# Minibinder mutations against a Macrosiphum euphorbiae DUF4806 protein

The target was a DUF4806 domain-containing protein from Macrosiphum euphorbiae, possibly a single domain of it.

Target sequence: MVMETNQKVNCTLGDIFLSPAFIEQFPILNSDRFKLVEDRILNEPEYVPQLGSFIKTIGGTNLKNNVIRILSKLITNQYAITCSWTGRGKNIDTRLGDSGLMNSIKNVIKEIYSNSYTDSEFEKIVPDWLRHANTRFSRTK

Starting binder sequence: PSEEEVEELLEEIKENLRRFFKARGYKTESVVEKIIEKYKEKYESGEISYEQLIAIYRFIASLVEDDEDVREYEEIEEEEQ

This is the structural model for those sequences.
Amino acid sequence: MVMETNQKVNCTLGDIFLSPAFIEQFPILNSDRFKLVEDRILNEPEYVPQLGSFIKTIGGTNLKNNVIRILSKLITNQYAITCSWTGRGKNIDTRLGDSGLMNSIKNVIKEIYSNSYTDSEFEKIVPDWLRHANTRFSRTK
Amino acid sequence: PSEEEVEELLEEIKENLRRFFKARGYKTESVVEKIIEKYKEKYESGEISYEQLIAIYRFIASLVEDDEDVREYEEIEEEEQ
């Protein structure tokens, strides 16, 4: 099982990197790109495991760090300015709450941190990361 | 772009893939070489452009870099206590 799993992980990683179309989706830079990702999650059964495997490879030192690293690789700071968890707010054009993308991230984090994961903590981290997106964009040039 | 520029870009992608797999405990040089050969084949056939190779390079490099965004997040949290 472990040996077979390691071989599948290596093959899955190879498949991800052999797909330029998959790599080019990220980071998501606007709402049109977000909609394309969401459509693929909904309509392409093979895409969901690929996305999950990719998210799992990003890694981190703990739950919070891992979530922040994933968000930073998947969504630009500039686009994040127009995203919110609820979809409410001034100049918000994207609701992330209950999205396929957020569910994919949740599922990976639940798997890795099964003993400590709560929806409450995840749903605190993501809105907090979004709330400061403009400050991060201004500071990182 | 020249053939030399493409080979240099592919070699940089290769080195970053080695770092990526090594950091995750995989000793898979043959997998890295297979990936690079596929990128070269797709480029030579016209399936992917030079700009797409650059995009691939940038993304893979970001996977092995220190996370500036995580540092910024932590700094902002410290400022708010």

All structures here were modeled, and every effect on binding is a prediction drawn from them, not a measurement.

## 1. A55→I

Binder A55, in helix 3, had no steady contact with the target. Its mutation to isoleucine was predicted to be beneficial. I55 packed against target P20, I23 and E24, although binder Q52 lost its hydrogen bond to E24. The larger nonpolar side chain probably covered surface that alanine could not reach. This design became the template, the best so far and the basis for the next step.

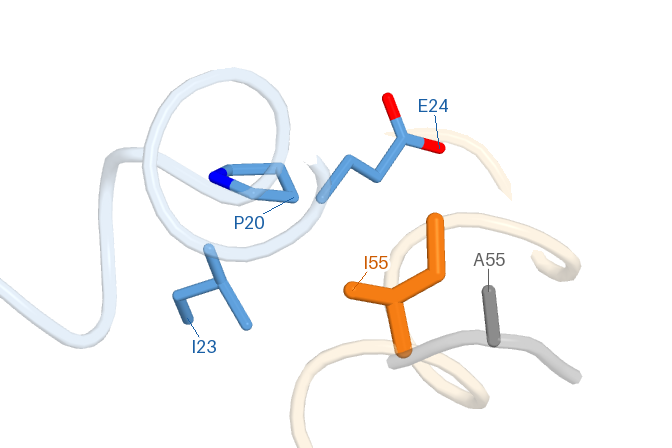
A55→I beside target P20, I23 and E24, with the old side chain in gray, the new one in orange and target residues in blue. The close-ups each come from a single predicted structure, whose polar contacts are dashed; the description keeps to bonds found in a majority of the models.

## 2. K27→L

Binder K27 lay in a loop and made no lasting target contact. With leucine there, the binder was far less likely to bind, by the model. L27 made no steady contact either, while binder I55 lost target I23 and binder L63 lost target I58. Direct contacts did not explain so large a penalty, though leucine may have suited the loop poorly.

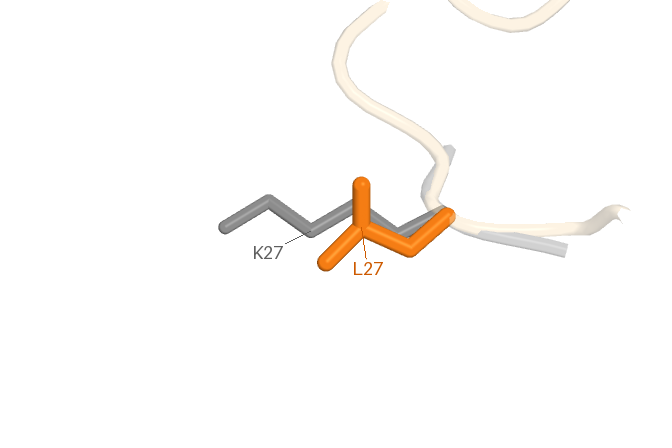
K27→L, with the old binder overlaid on the new pose and no target residue close enough to draw.

## 3. Y73→F

In helix 3, binder Y73 rested against target K64, I68 and W129. Removing its hydroxyl was computed to be unfavorable. F73 kept I68 and W129 but exchanged K64 for target D128. The site mixed nonpolar and charged groups, so it plausibly preferred a ring with a polar tip.

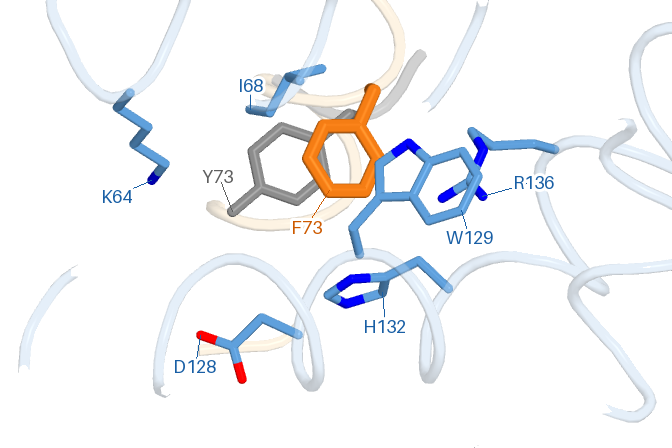
Y73→F among target K64, I68, D128, W129, H132 and R136.

## 4. E15→R

Binder E15, in helix 1, did not engage the target steadily. Reversing its charge was predicted to be neutral. R15 also found no partner, which suggested that charge at this position mattered little to the interface.

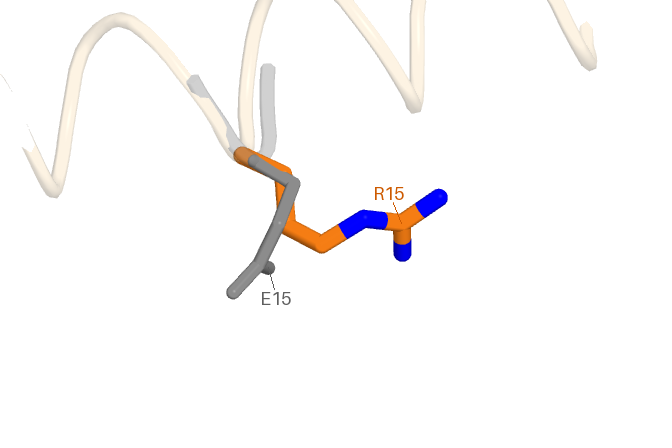
E15→R, with no target residue near enough to show.

## 5. Y39→L

Binder Y39, in helix 2, packed against target F17 and L18. The model rated the leucine variant more likely to bind, and it became the template.

L39 had no steady target contact, but the binder shifted its pose. Binder R24 gave up a hydrogen bond to the target T57 backbone and settled against target G60 and R69, while binder S62 gained a hydrogen bond to target K73. The benefit therefore seemed indirect: losing the bulky ring may have let the binder seat better elsewhere.

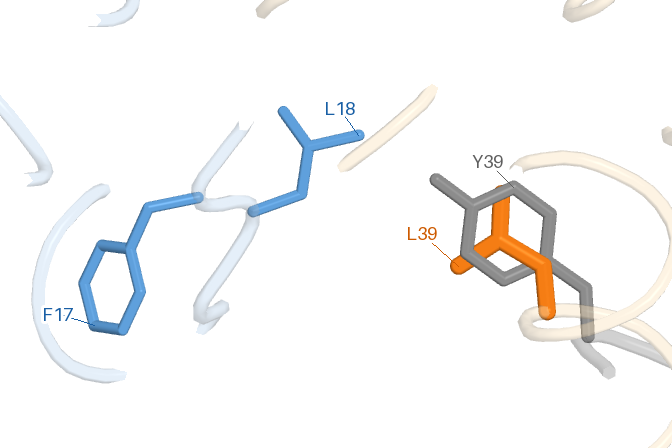
Y39→L beside target F17 and L18.

## 6. D66→Q

Binder D66, in helix 3, formed a salt bridge with target K73. Substituting glutamine had no appreciable predicted effect. Q66 held no steady contact, and binder Y26 lost target V9. The bridge was apparently dispensable, perhaps because binder S62 and L63 also engaged K73 in the template.

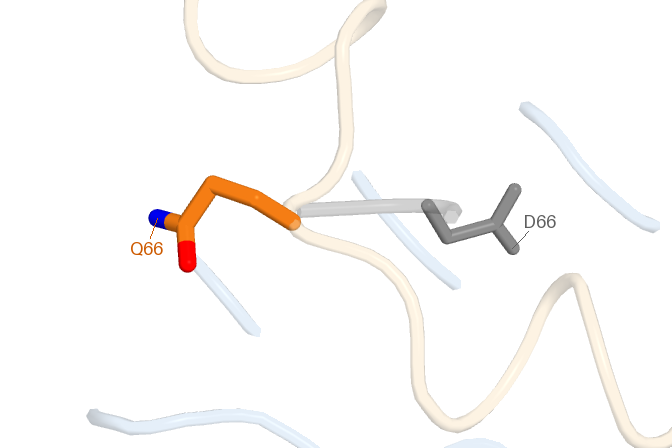
D66→Q, with the old binder overlaid on the new pose and no target residue within drawing range.

## 7. I35→M

In helix 2, binder I35 lay against target I16. Methionine was computed to be about equally favorable. The pose moved, and M35 met target G14 and F17. Binder L17 and F20 also gained packing on target F17, whereas binder R24 lost target G60 and R69 and binder I55 lost target P20. These gains and losses may have canceled, and the template kept I35.

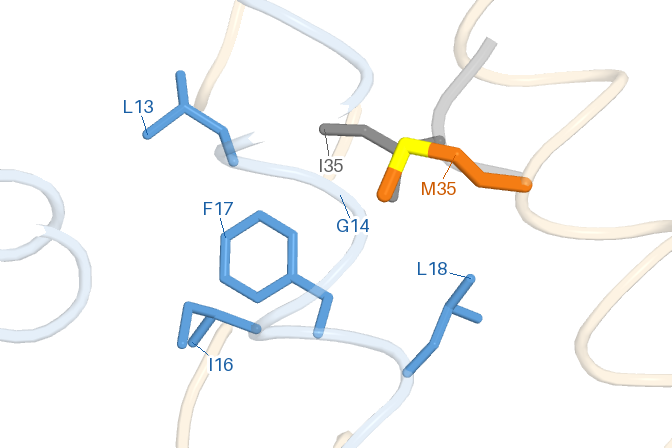
I35→M near target L13, G14, I16, F17 and L18.

## 8. L63→E

Binder L63, in helix 3, packed against target I58 and K73. Glutamate at this position was predicted to be strongly deleterious. The complex could not be modeled with confidence, so no new contacts could be assigned. A likely cause was the cost of burying a charge against nonpolar I58, which the nearby lysine apparently could not repay.

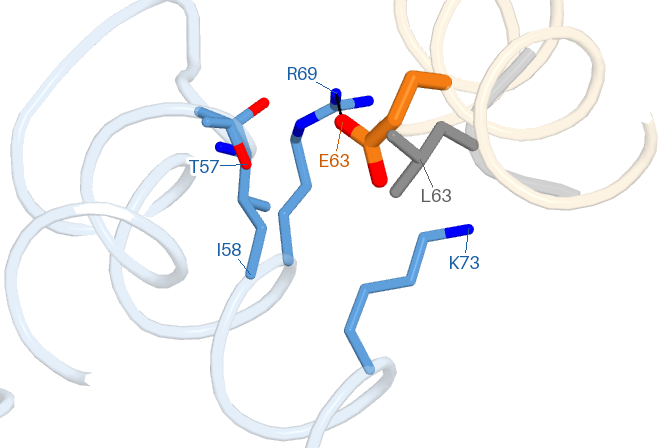
L63→E with target T57, I58, R69 and K73.

## 9. D69→R

Binder D69, in helix 3, only grazed target S72, R136 and T140. By the model, the arginine variant was about as likely to bind as the template. R69 of the binder merely brushed target S72 and N77. Neither side chain was closely engaged, which probably explained why either charge was tolerated.

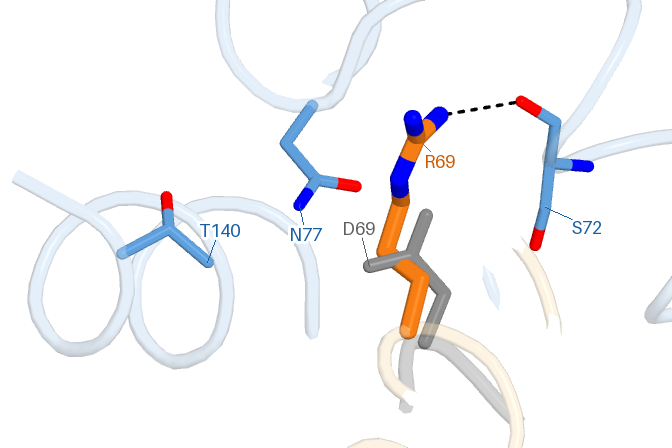
D69→R near target S72, N77 and T140.

## 10. I55→L

Binder I55 sat on target P20, I23 and E24 from helix 3. Exchanging it for its isomer leucine was predicted to be neutral. L55 packed only against E24, and binder L63 gained a backbone hydrogen bond to target R69 as binder R24 and S62 lost contacts. Taken with step 1, this suggested that nonpolar bulk mattered more here than branching. Isoleucine was retained.

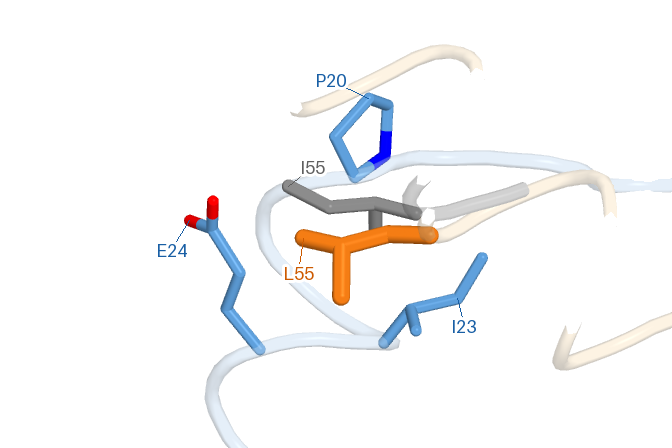
I55→L beside target P20, I23 and E24.

## 11. F59→W

From helix 3, binder F59 contacted a nonpolar patch formed by target L18, I23 and F54. Enlarging the ring was computed to be unfavorable. W59 kept I23 and F54, lost L18 and reached target I58 and K73. Its wider reach did not help, possibly because the indole fitted the patch less well than the smaller phenyl ring.

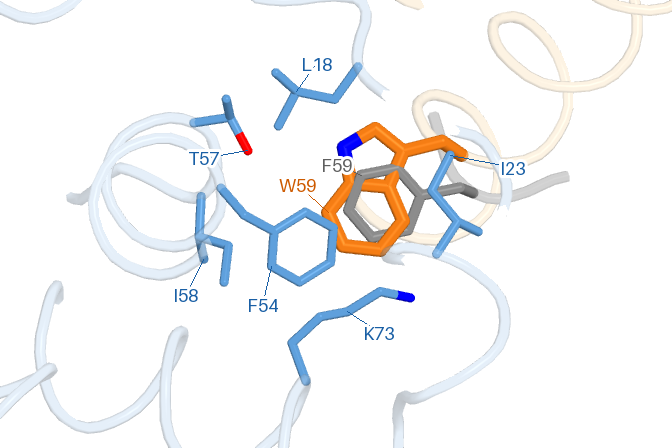
F59→W among target L18, I23, F54, T57, I58 and K73.

## 12. E79→Q

Near the end of helix 3, binder E79 formed a salt bridge with target R139. Removing the charge left predicted binding essentially unchanged. Q79 had no steady partner. The bridge probably contributed little, as is common for ion pairs exposed to water.

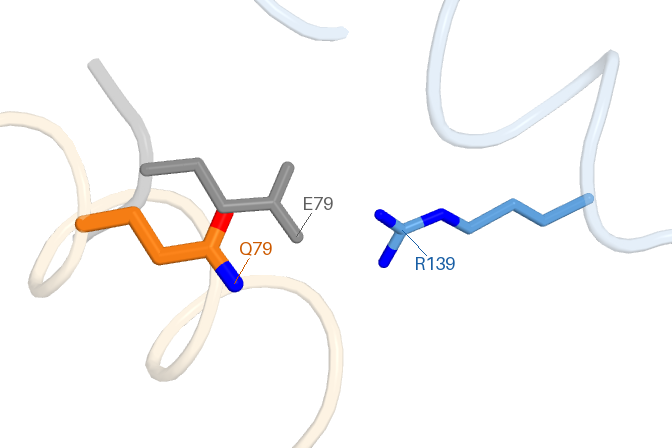
E79→Q near target R139.

## 13. E79→K

This step replaced the same binder glutamate, still paired with target R139 in the template, with a positive residue. The mutation was predicted to be neutral. K79 made no lasting contact, and a flexible lysine could presumably turn away from the arginine. Acidic, uncharged and basic residues thus fared alike here, and E79 stayed.

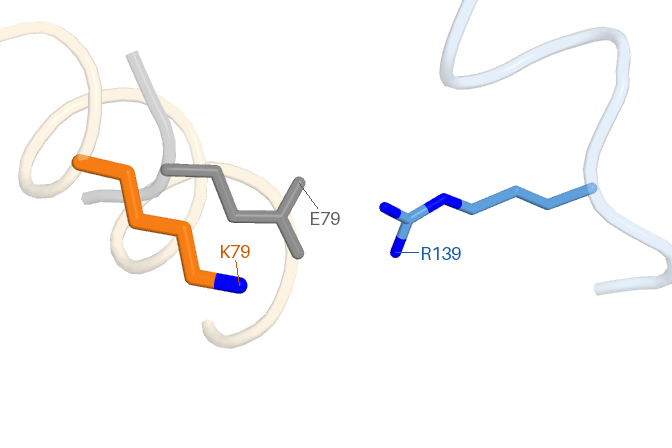
E79→K near target R139.

## 14. F20→E

Binder F20, in helix 1, packed against target I58. Introducing glutamate made binding far less likely in the model. E20 only skimmed target I58 and R69, while binder R24 lost its packing on target G60 and R69 and binder S62 lost its hydrogen bond to target K73. As at binder position 63, a carboxylate appeared to be a poor substitute for nonpolar cover over I58.

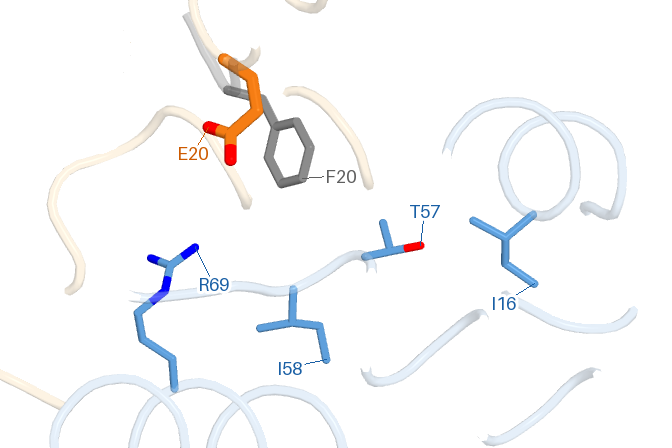
F20→E with target I16, T57, I58 and R69.

## 15. R24→M

Binder R24, in helix 1, hydrogen-bonded to the backbone of target I58 and lay against target G60 and R69, despite sharing the latter's charge. Methionine was predicted to be deleterious. M24 made only glancing contact with target G59, and the pose shifted, separating binder S62 and L63 from target K73. Arginine's hydrogen bond and packing seemed to outweigh any repulsion.

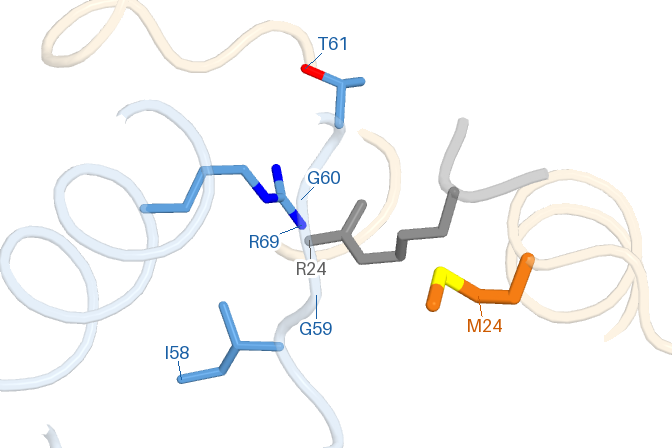
R24→M beside target I58, G59, G60, T61 and R69.

## 16. S62→H

In helix 3, binder S62 made a hydrogen bond with target K73. The mutation to histidine was computed to be unfavorable. H62 scarcely reached K73, and in the altered pose binder R24 lost target G60 and R69 and binder I55 lost target P20. The ring may have been too bulky to reproduce serine's short-range bond.

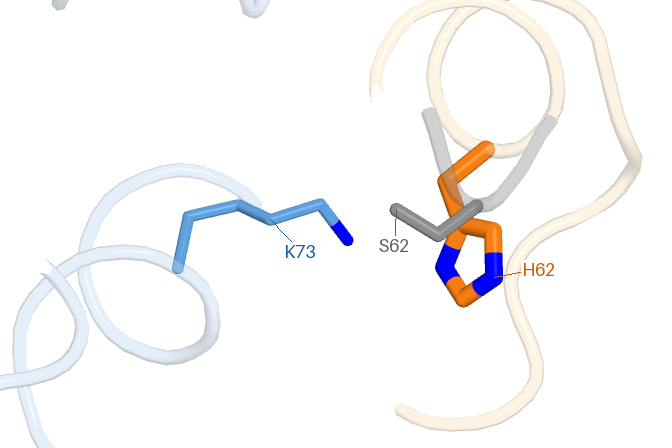
S62→H near target K73, with the old binder overlaid on the new pose.

## 17. E77→L

Binder E77, in helix 3, formed a salt bridge with target K64 but also lay close to the negatively charged target D128. Leucine was predicted to be beneficial, and this design became the template.

L77 touched target K64 and H132 only lightly. However, binder Y73 gained hydrogen bonds to the backbone of target D128 and W129, and binder I35 gained packing on target N10. Relieving repulsion from D128 may have let the helix settle and the tyrosine hydroxyl engage, more than repaying the lost bridge.

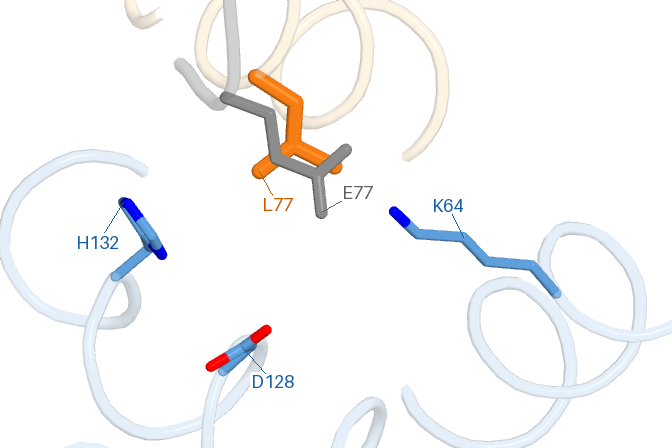
E77→L near target K64, D128 and H132.

## Final design and target preferences

The best design carried Y39→L/A55→I/E77→L. It was far more likely to bind than the starting design, by the model, and its interface was predicted with confidence.

Final binder sequence: PSEEEVEELLEEIKENLRRFFKARGYKTESVVEKIIEKLKEKYESGEISYEQLIIIYRFIASLVEDDEDVREYEEILEEEQ

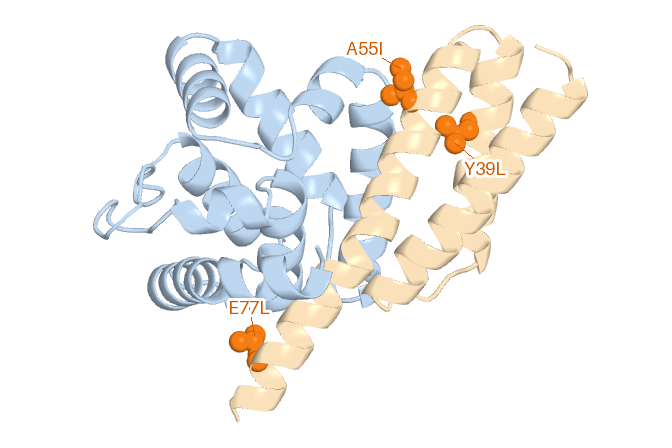
The final complex, with the target in pale blue, the binder in pale orange and the mutated side chains as orange spheres.

The predictions favored nonpolar cover over target I58, supplied by binder F20 and L63. They also favored phenylalanine over tryptophan at binder 59, against target I23 and F54, and isoleucine or leucine over alanine at binder 55, near target P20 and E24.

The preferred polar contacts came from binder R24 to the target I58 backbone, binder S62 to target K73, and binder Y73 to the backbone of target D128 and W129. By contrast, the salt bridges from binder 66 and 79 appeared dispensable, and binder 15 and 69 tolerated charge reversal. Leucine was favored at binder 39 and 77, probably for the bulk or charge it removed.

Above all, the predictions argued against glutamate at binder 20 or 63 and, for reasons the contacts left unclear, leucine at binder 27. They also disfavored larger side chains at binder 59 and 62, loss of the polar groups at 24 and 73, and an acidic side chain at 77, beside target D128.